Binder edits against a bacterial nuclease domain

The target is the Phage-Barnase-EndoU-ColicinE5/D-RelE like nuclease 2 domain-containing protein.

Target sequence: MPFNKLKKYPDLLDIAFMSDRDRNNSLRGIFDRDITDNPDFIFRGKRIYPLKSDGVLDMDREFTHLTTEEIEIEEDGKKVKHRVFDIHRSQRLHWIRPHIEEKIDDSVIIFSATERDKKARKDVIKTYIYNKTHKYVIVLESQHGNSKGYFLLTAYYLNRGYGEKAILKKYRKRLPQIL

Starting minibinder: NEFEKITVETFRGFKDYKEILKYGISRFKKLSSEQIDKIVRLVREISDEKADYLEIALRSYYR

This is the structural model for those sequences.
């Protein structure tokens, strides 16, 4: 029996000493149970969808965003983005579902804010689920023109003290409604 | 070569394993398993936790 499927919030997944293959398989099992194969992956009555590639839902892209972080490295005078494994968010992959279901008996702050998507050159609405007790953030994008859904953008752990400051700055500019 | 000159002092100033990871990626397109072992051993002299997390990230990246 995979021991990680028995882990519950707020326990961390036991992945640090696994091989790369076993770690990936264990995380995939959690991802499939909680997201891919979960017909009730719903936040406040609205379906949560994975990221898309070329207009099609892309579960592999979603899994990658939930287990890695993007870092920026200078190569030949240009800034190049790389994705690297992130133990902190990966250890908490199973935390997403109970936060979405609002079954967390801890200090959780939920808000929406308008933010500029510079790449798409448009404003988007992001909904933040911020567990202050455990420094954990889930970021959803409210689908514009589709009242029935969100995209799950990312979920991460705040390693640094100024990370909370950034979240609270967004909170102060929050919309009057959670969208 | 540049890799052969890496010592514990190279890493002693970095605050977390991710800065060490950025250092490695920025300087080396490829690292063999043996090279990863050396980096991890040097970082382990500073912190077991940093070394464990760094090894996971390096082996995933350079696989």
């Amino acid at each position: 029996m995979p021991f990680n499927k028995l882990k519950k919030y707020p326990d961390l997944l036991d992945i640090a000493f696994m091989s790369d293959r076993d770690r990936n398989n264990s995380l995939r099992g959690i991802f499939d149970r909680d997201i891919t194969d979960n017909p009730d992956f719903i936040f406040r009555g609205k379906r949560i969808y994975p990221l898309k590639s070329d207009g099609v839902l892309d579960m592999d892209r979603e899994f990658t965003h939930l287990t890695t972080e993007e870092i920026e490295i200078e190569e030949d005078g240009k800034k190049v983005k790389h994705r690297v494994f992130d133990i902190h968010r990966s250890q908490r992959l199973h935390w997403i579902r109970p936060h979405i279901e609002e079954k967390i008996d801890d200090s959780v702050i939920i808000f929406s804010a308008t933010e500029r998507d510079k790449k798409a050159r448009k404003d988007v609405i992001k909904t933040y689920i911020y567990n202050k007790t455990h420094k954990y953030v889930i970021v959803l994008e409210s689908q514009h023109g589709n009242s029935k859904g969100y995209f799950l953008l990312t979920a991460y752990y705040l390693n640094r003290g100024y990370g909370e400051k950034a979240i609270l700055k967004k909170y102060r500019k929050r919309l009057p409604q959670i969208l | 070569n540049e890799f052969e000159k890496i010592t514990v002092e190279t890493f002693r100033g970095f605050k977390d394993y991710k800065e060490i990871l950025k250092y490695g990626i920025s300087r080396f397109k490829k690292l063999s398993s043996e090279q990863i072992d050396k980096i991890v051993r040097l970082v382990r002299e500073i912190s077991d936790e940093k070394a464990d997390y760094l090894e996971i990230a390096l082996r995933s990246y350079y696989r």

All structures and binding outcomes here are computed, and none has been measured.

The first candidate is Y17W + S60D. Predicted verdict: a weaker binder than the start, which stays the reference. The edits enlarge an aromatic ring in the binder's second helix and add a negative charge to its fourth. Neither design docks convincingly, so there are no reliable contacts to explain the drop.

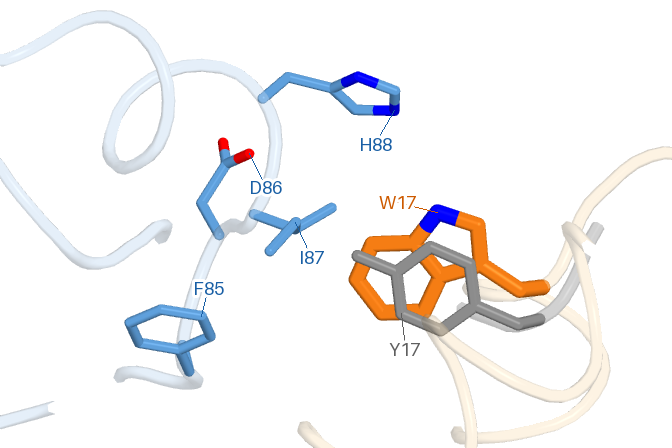
Y17W near target F85, D86, I87 and H88, with the old side chain gray, the new one orange and target residues blue. The close-ups each come from a single predicted structure, whose polar contacts are dashed; the text counts only contacts that most of the models share.

With K18S + Y53N, the binder is predicted to underperform the reference. A long lysine in helix 2 and a tyrosine in helix 4 both become small polar residues. That leaves less surface to bury, but the docking is too uncertain to call this the cause.

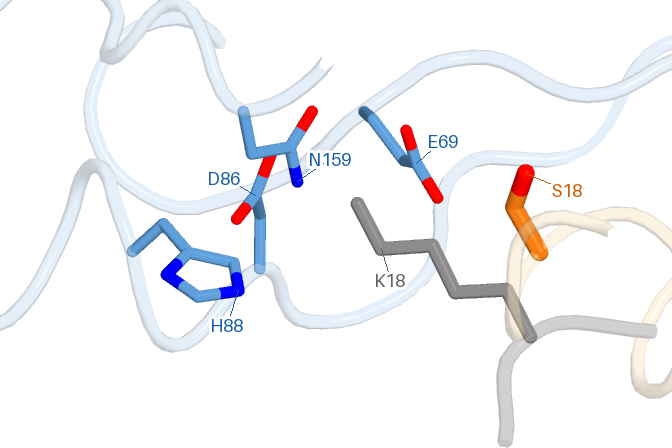
K18S with target E69, D86, H88 and N159.

Next is Y53D + S60N, which honestly looks like a step backward in the model. Both edits are in helix 4, where an acid replaces the ring and an amide replaces the serine. The binder's placement remains unresolved.

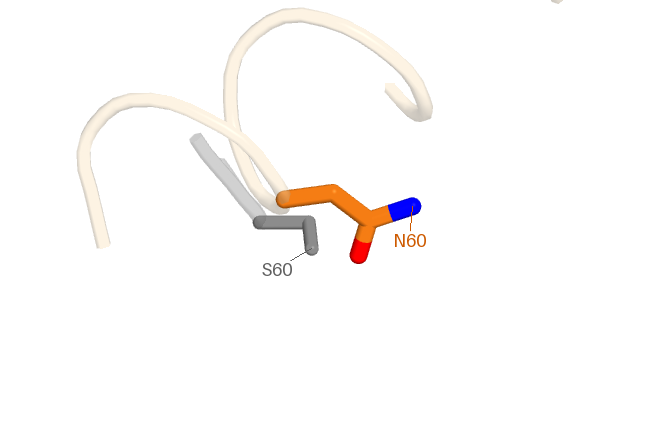
S60N, with the old binder laid onto the new pose and no target residue close enough to draw.

For Y17H + Y61V, the predicted interaction loses strength against the reference. Two tyrosines give way to a smaller polar ring and a branched aliphatic side chain. With no trustworthy complex, the loss can't be traced to either.

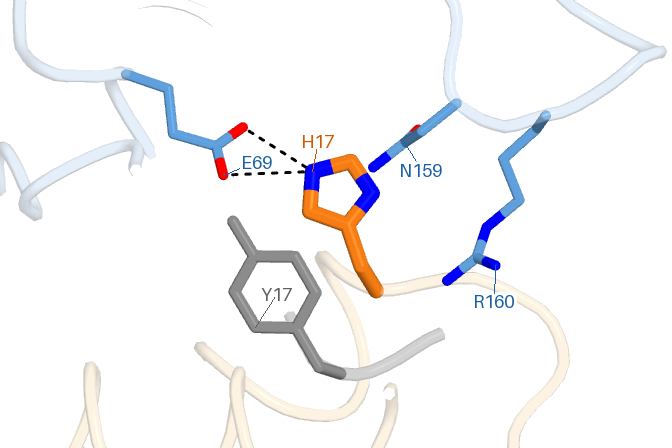
Y17H near target E69, N159 and R160, with the old binder laid onto the new pose.

Then comes S26I + I56W. Computed verdict: an impaired binder. This adds hydrophobic bulk to helices 2 and 4, which generally helps only if a matching surface is there to receive it. The model finds no convincing fit.

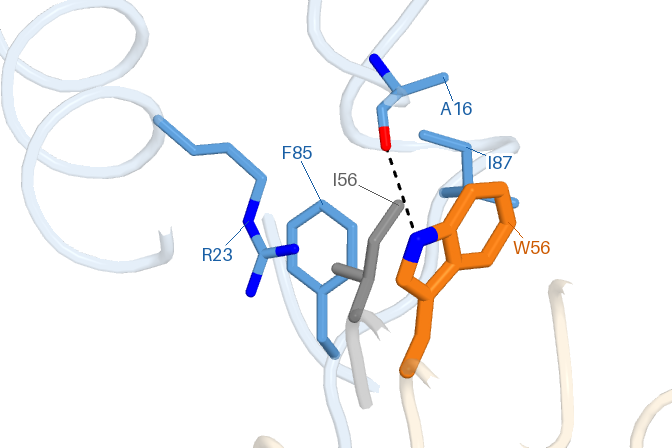
I56W with target A16, R23, F85 and I87.

K22F + Y53N is expected to do worse than the reference. Helix 2 trades a positive charge for a ring while helix 4 loses a ring. The docking is again too doubtful to interpret, and the starting sequence is kept.

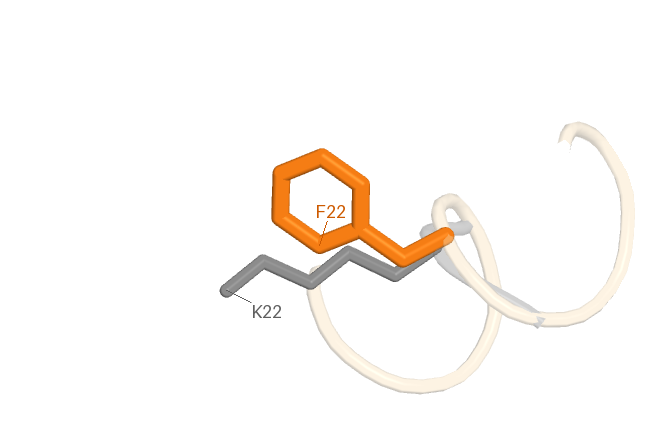
K22F, with the old binder laid onto the new pose and no target residue within drawing range.

K18L + D52G looks like an improvement in the prediction, and it becomes the reference. The binder now has a credible placement. Its L18, in helix 2, grazes target E69 and V84, while G52, in helix 4, makes no consistent contact. Binder Y17 rests against target I87, and binder Y53 against I87 and H88. Leucine may suit the surface near V84 better than lysine, or removing the aspartate may relieve an unfavorable charge; the pair doesn't separate these ideas.

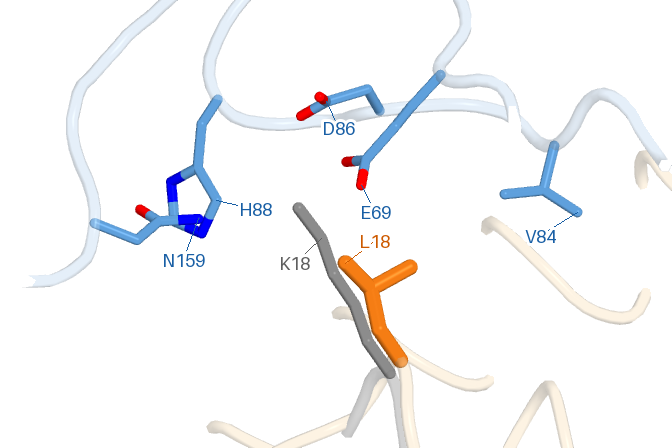
K18L with target E69, V84, D86, H88 and N159.

With Y17G + Y53F, the modelled interaction loses a great deal of strength. Both tyrosines lay against target I87, and without them the binder has no dependable placement. Glycine removes a whole side chain and tends to loosen a helix, whereas phenylalanine removes only a hydroxyl. Y17G is therefore the likelier culprit, though it isn't tested alone.

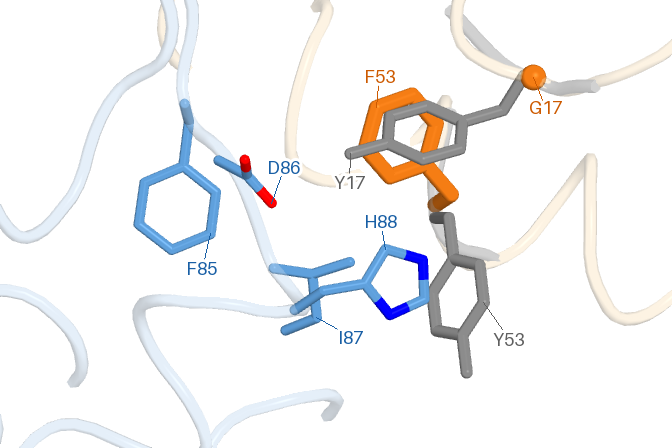
Y53F and Y17G near target F85, D86, I87 and H88, with the variant laid onto the earlier design's pose.

The next candidate is E19D + Y61F. Predicted verdict: an improved binder, so both edits carry forward. In helix 2, E19 had no lasting partner, but the shorter D19 forms a salt bridge with target R160. In helix 4, Y61 hydrogen-bonded to target H82, and F61 instead nestles against H82 and V84, a plausible home for a nonpolar ring.

The neighbors adjust too. Binder D16 gives up its own salt bridge to R160 and hydrogen-bonds to target H88 and N159. Binder Y17 gains a hydrogen bond to the target's F85 backbone, while binder Y53 slips off H88. My inference is that handing R160 to D19 frees D16 for other partners.

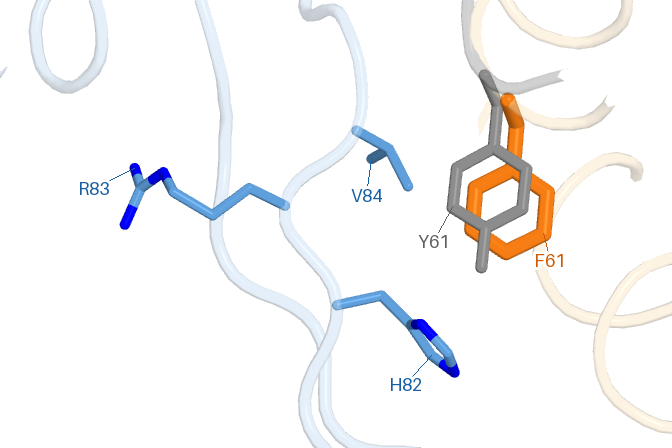
Y61F with target H82, R83 and V84.

Y17H + S26N is predicted to underperform the reference by a wide margin. Binder Y17 was hydrogen-bonding to the backbone of target F85 and I87 and leaning on I87 and H88, while binder S26 only brushed target I73. The variant no longer docks reliably. Histidine probably can't match tyrosine's reach, although asparagine, a poor helix former, may contribute.

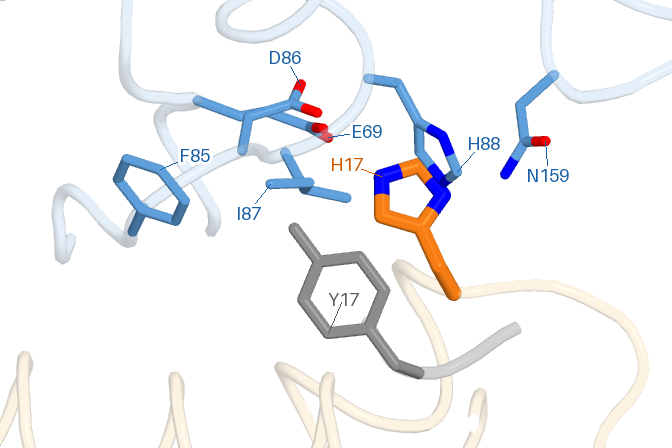
Y17H near target E69, F85, D86, I87, H88 and N159, with the variant laid onto the earlier design's pose.

Honestly, S26K + F61H looks like a big step backward in the model. The light touch of binder S26 on target I73 and the fit of binder F61 against H82 and V84 give way to an uncertain placement. Both replacements bring polar or charged groups toward partly hydrophobic surface, which may be the trouble.

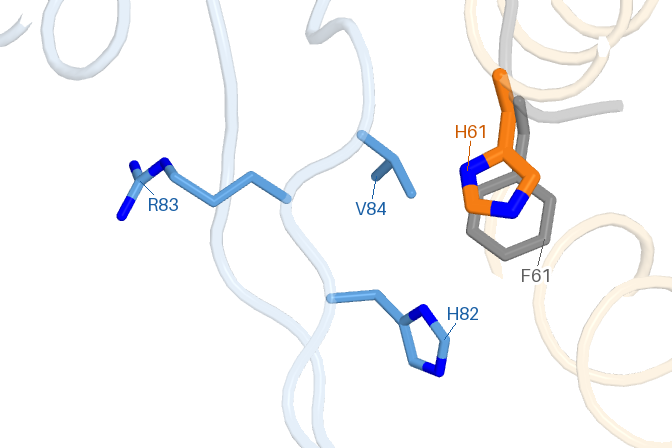
F61H with target H82, R83 and V84.

With K15E + G52T, the computed interaction gains a lot of strength, making this the reference. Neither old residue held on to the target. Now E15, in the loop before helix 2, lies along target R160 and hydrogen-bonds to the G161 backbone, and T52 in helix 4 meets target F17. Binder D16 also settles against N159, while binder Y53 loses touch with target A16.

An acid should be more welcome than lysine beside an arginine, even without a salt bridge, and threonine offers F17 a methyl group that glycine lacks. Either edit or both could account for the gain.

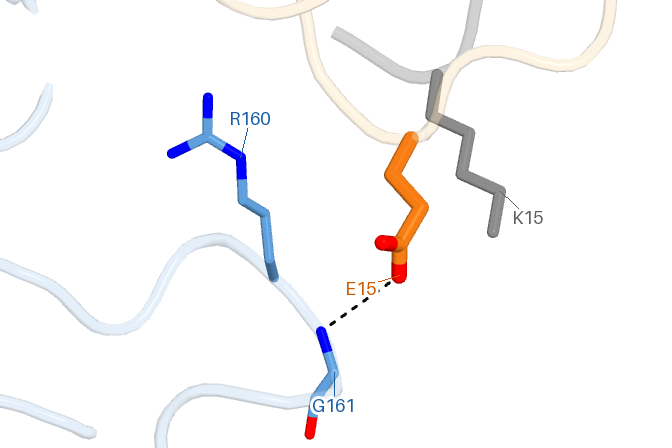
K15E with target R160 and G161.

Next up is E4D + T7S. Computed verdict: an equivalent binder, so the reference is unchanged. Both positions lie in a loop near the binder's N-terminus and have no steady partner before or after. Conservative swaps off the interface would be expected to matter little.

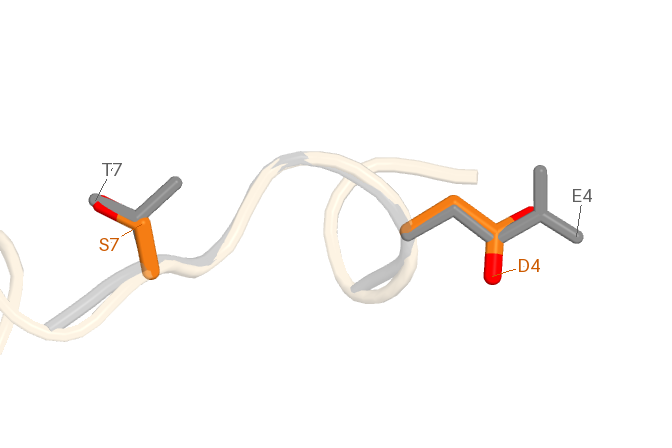
E4D and T7S, with no target residue near enough to show.

L21V + G24L is predicted to outperform the reference and takes its place. Both edits are in helix 2. Binder V21 sits against target V84 just as leucine did, and position 24 stays clear of the target.

The contact changes are elsewhere: binder L18 now presses against target E69 and D86, and binder K22 gains I73, while F61 lets go of V84. Replacing glycine may steady the helix, and the smaller valine may let it sit closer, but both are inferences.

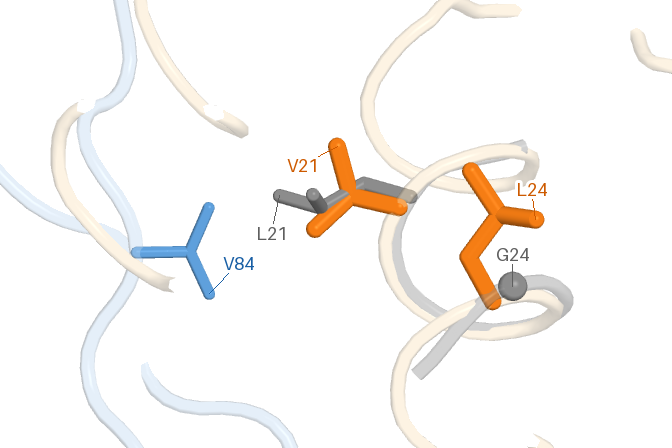
L21V and G24L with target V84.

L18Y + S26Y looks like a large setback in the prediction. Where binder L18 met target E69 and D86, Y18 meets E69 and V84. Binder Y26 goes from serine's faint contact with I73 to covering target I71 and I73 and hydrogen-bonding to the E72 backbone. Binder Y53 also gains a hydrogen bond to Q91, and F61 regains V84.

However, binder E15 and Y17 lose their hydrogen bonds to the G161 and F85 backbones, and V21 comes off V84. The bulky rings seem to shift helix 2, buying new contacts at the expense of more valuable ones.

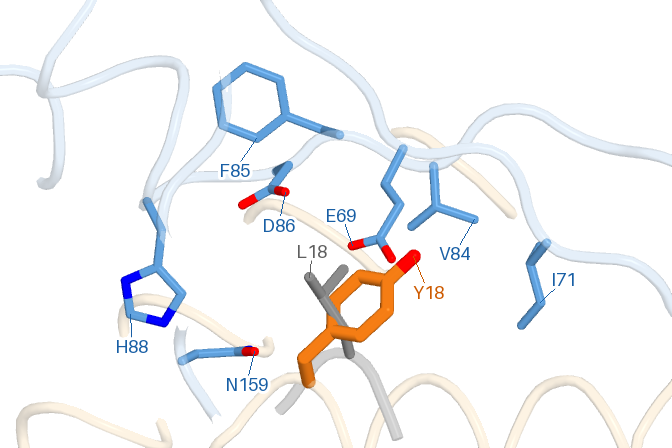
L18Y with target E69, I71, V84, F85, D86, H88 and N159.

For Y17N + L18F, the predicted interaction is far weaker than the reference's. Binder F18 keeps leucine's partners, target E69 and D86, and adds I71 and V84. But N17 retains none of tyrosine's backbone hydrogen bonds or its contact with I87 and H88. Binder E15 also loses its bond to G161, and D16 loses H88. Asparagine is probably too short to stand in for tyrosine, though the larger ring at 18 may also displace the neighboring loop.

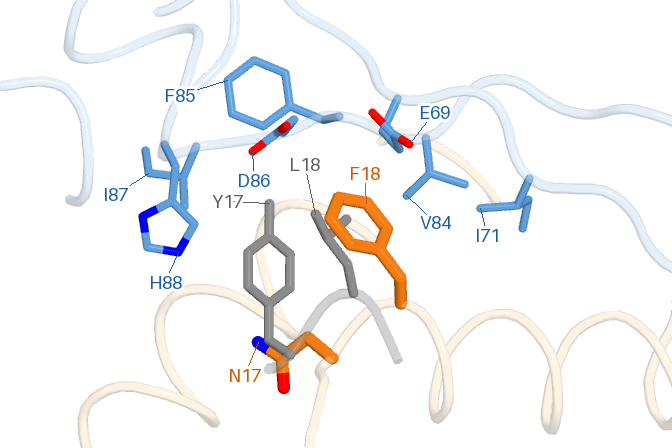
L18F and Y17N with target E69, I71, V84, F85, D86, I87 and H88.

The best design overall is the reference reached with L21V + G24L. Relative to the start it carries K15E + K18L + E19D + L21V + G24L + D52T + Y61F, and it is predicted to bind far better, with a confidently modelled interface.

Final sequence: NEFEKITVETFRGFEDYLDIVKYLISRFKKLSSEQIDKIVRLVREISDEKATYLEIALRSFYR

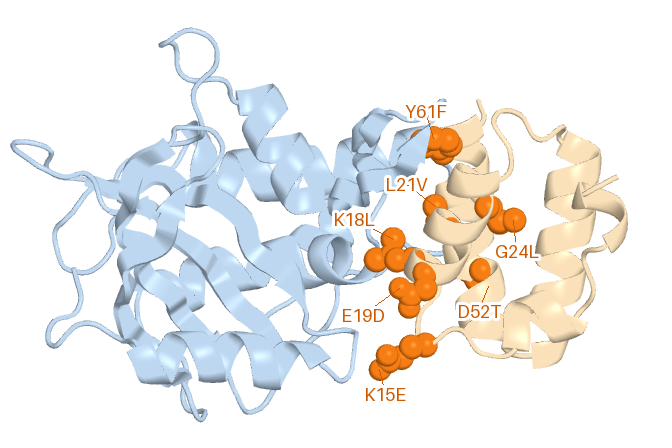
The whole final complex, with the target pale blue, the binder pale orange and side chains that differ from the start as orange spheres.

The predictions favor an interface centered on binder positions 15 to 19. Tyrosine at 17 reaches the target's F85 and I87 backbone while lying against I87 and H88. Around it go acids: E15 for target R160 and G161, D16 for H88 and N159, and D19 for the salt bridge to R160.

Along helix 2, the model favors moderate aliphatic side chains, with L18 against target E69 and D86, V21 against V84 and I25 against I73. Binder K22 lies across I71 and I73, and L24 may support the helix from outside the interface. Helix 4 supplies a second, largely nonpolar surface: T52 on target F17, Y53 on I87 and H88, I56 on A16, R23 and F85, and F61 on H82. Binder K29 and R63 add salt bridges to target D76 and D20, though neither position is varied.

The predictions argue against replacing Y17 or Y53, putting an aromatic ring at 18, or swapping the ring at 61 for histidine or valine. Those edits all come in pairs, so individual blame is uncertain. Above all, be wary of added bulk that wins new contacts but costs the hydrogen bonds to the target's backbone.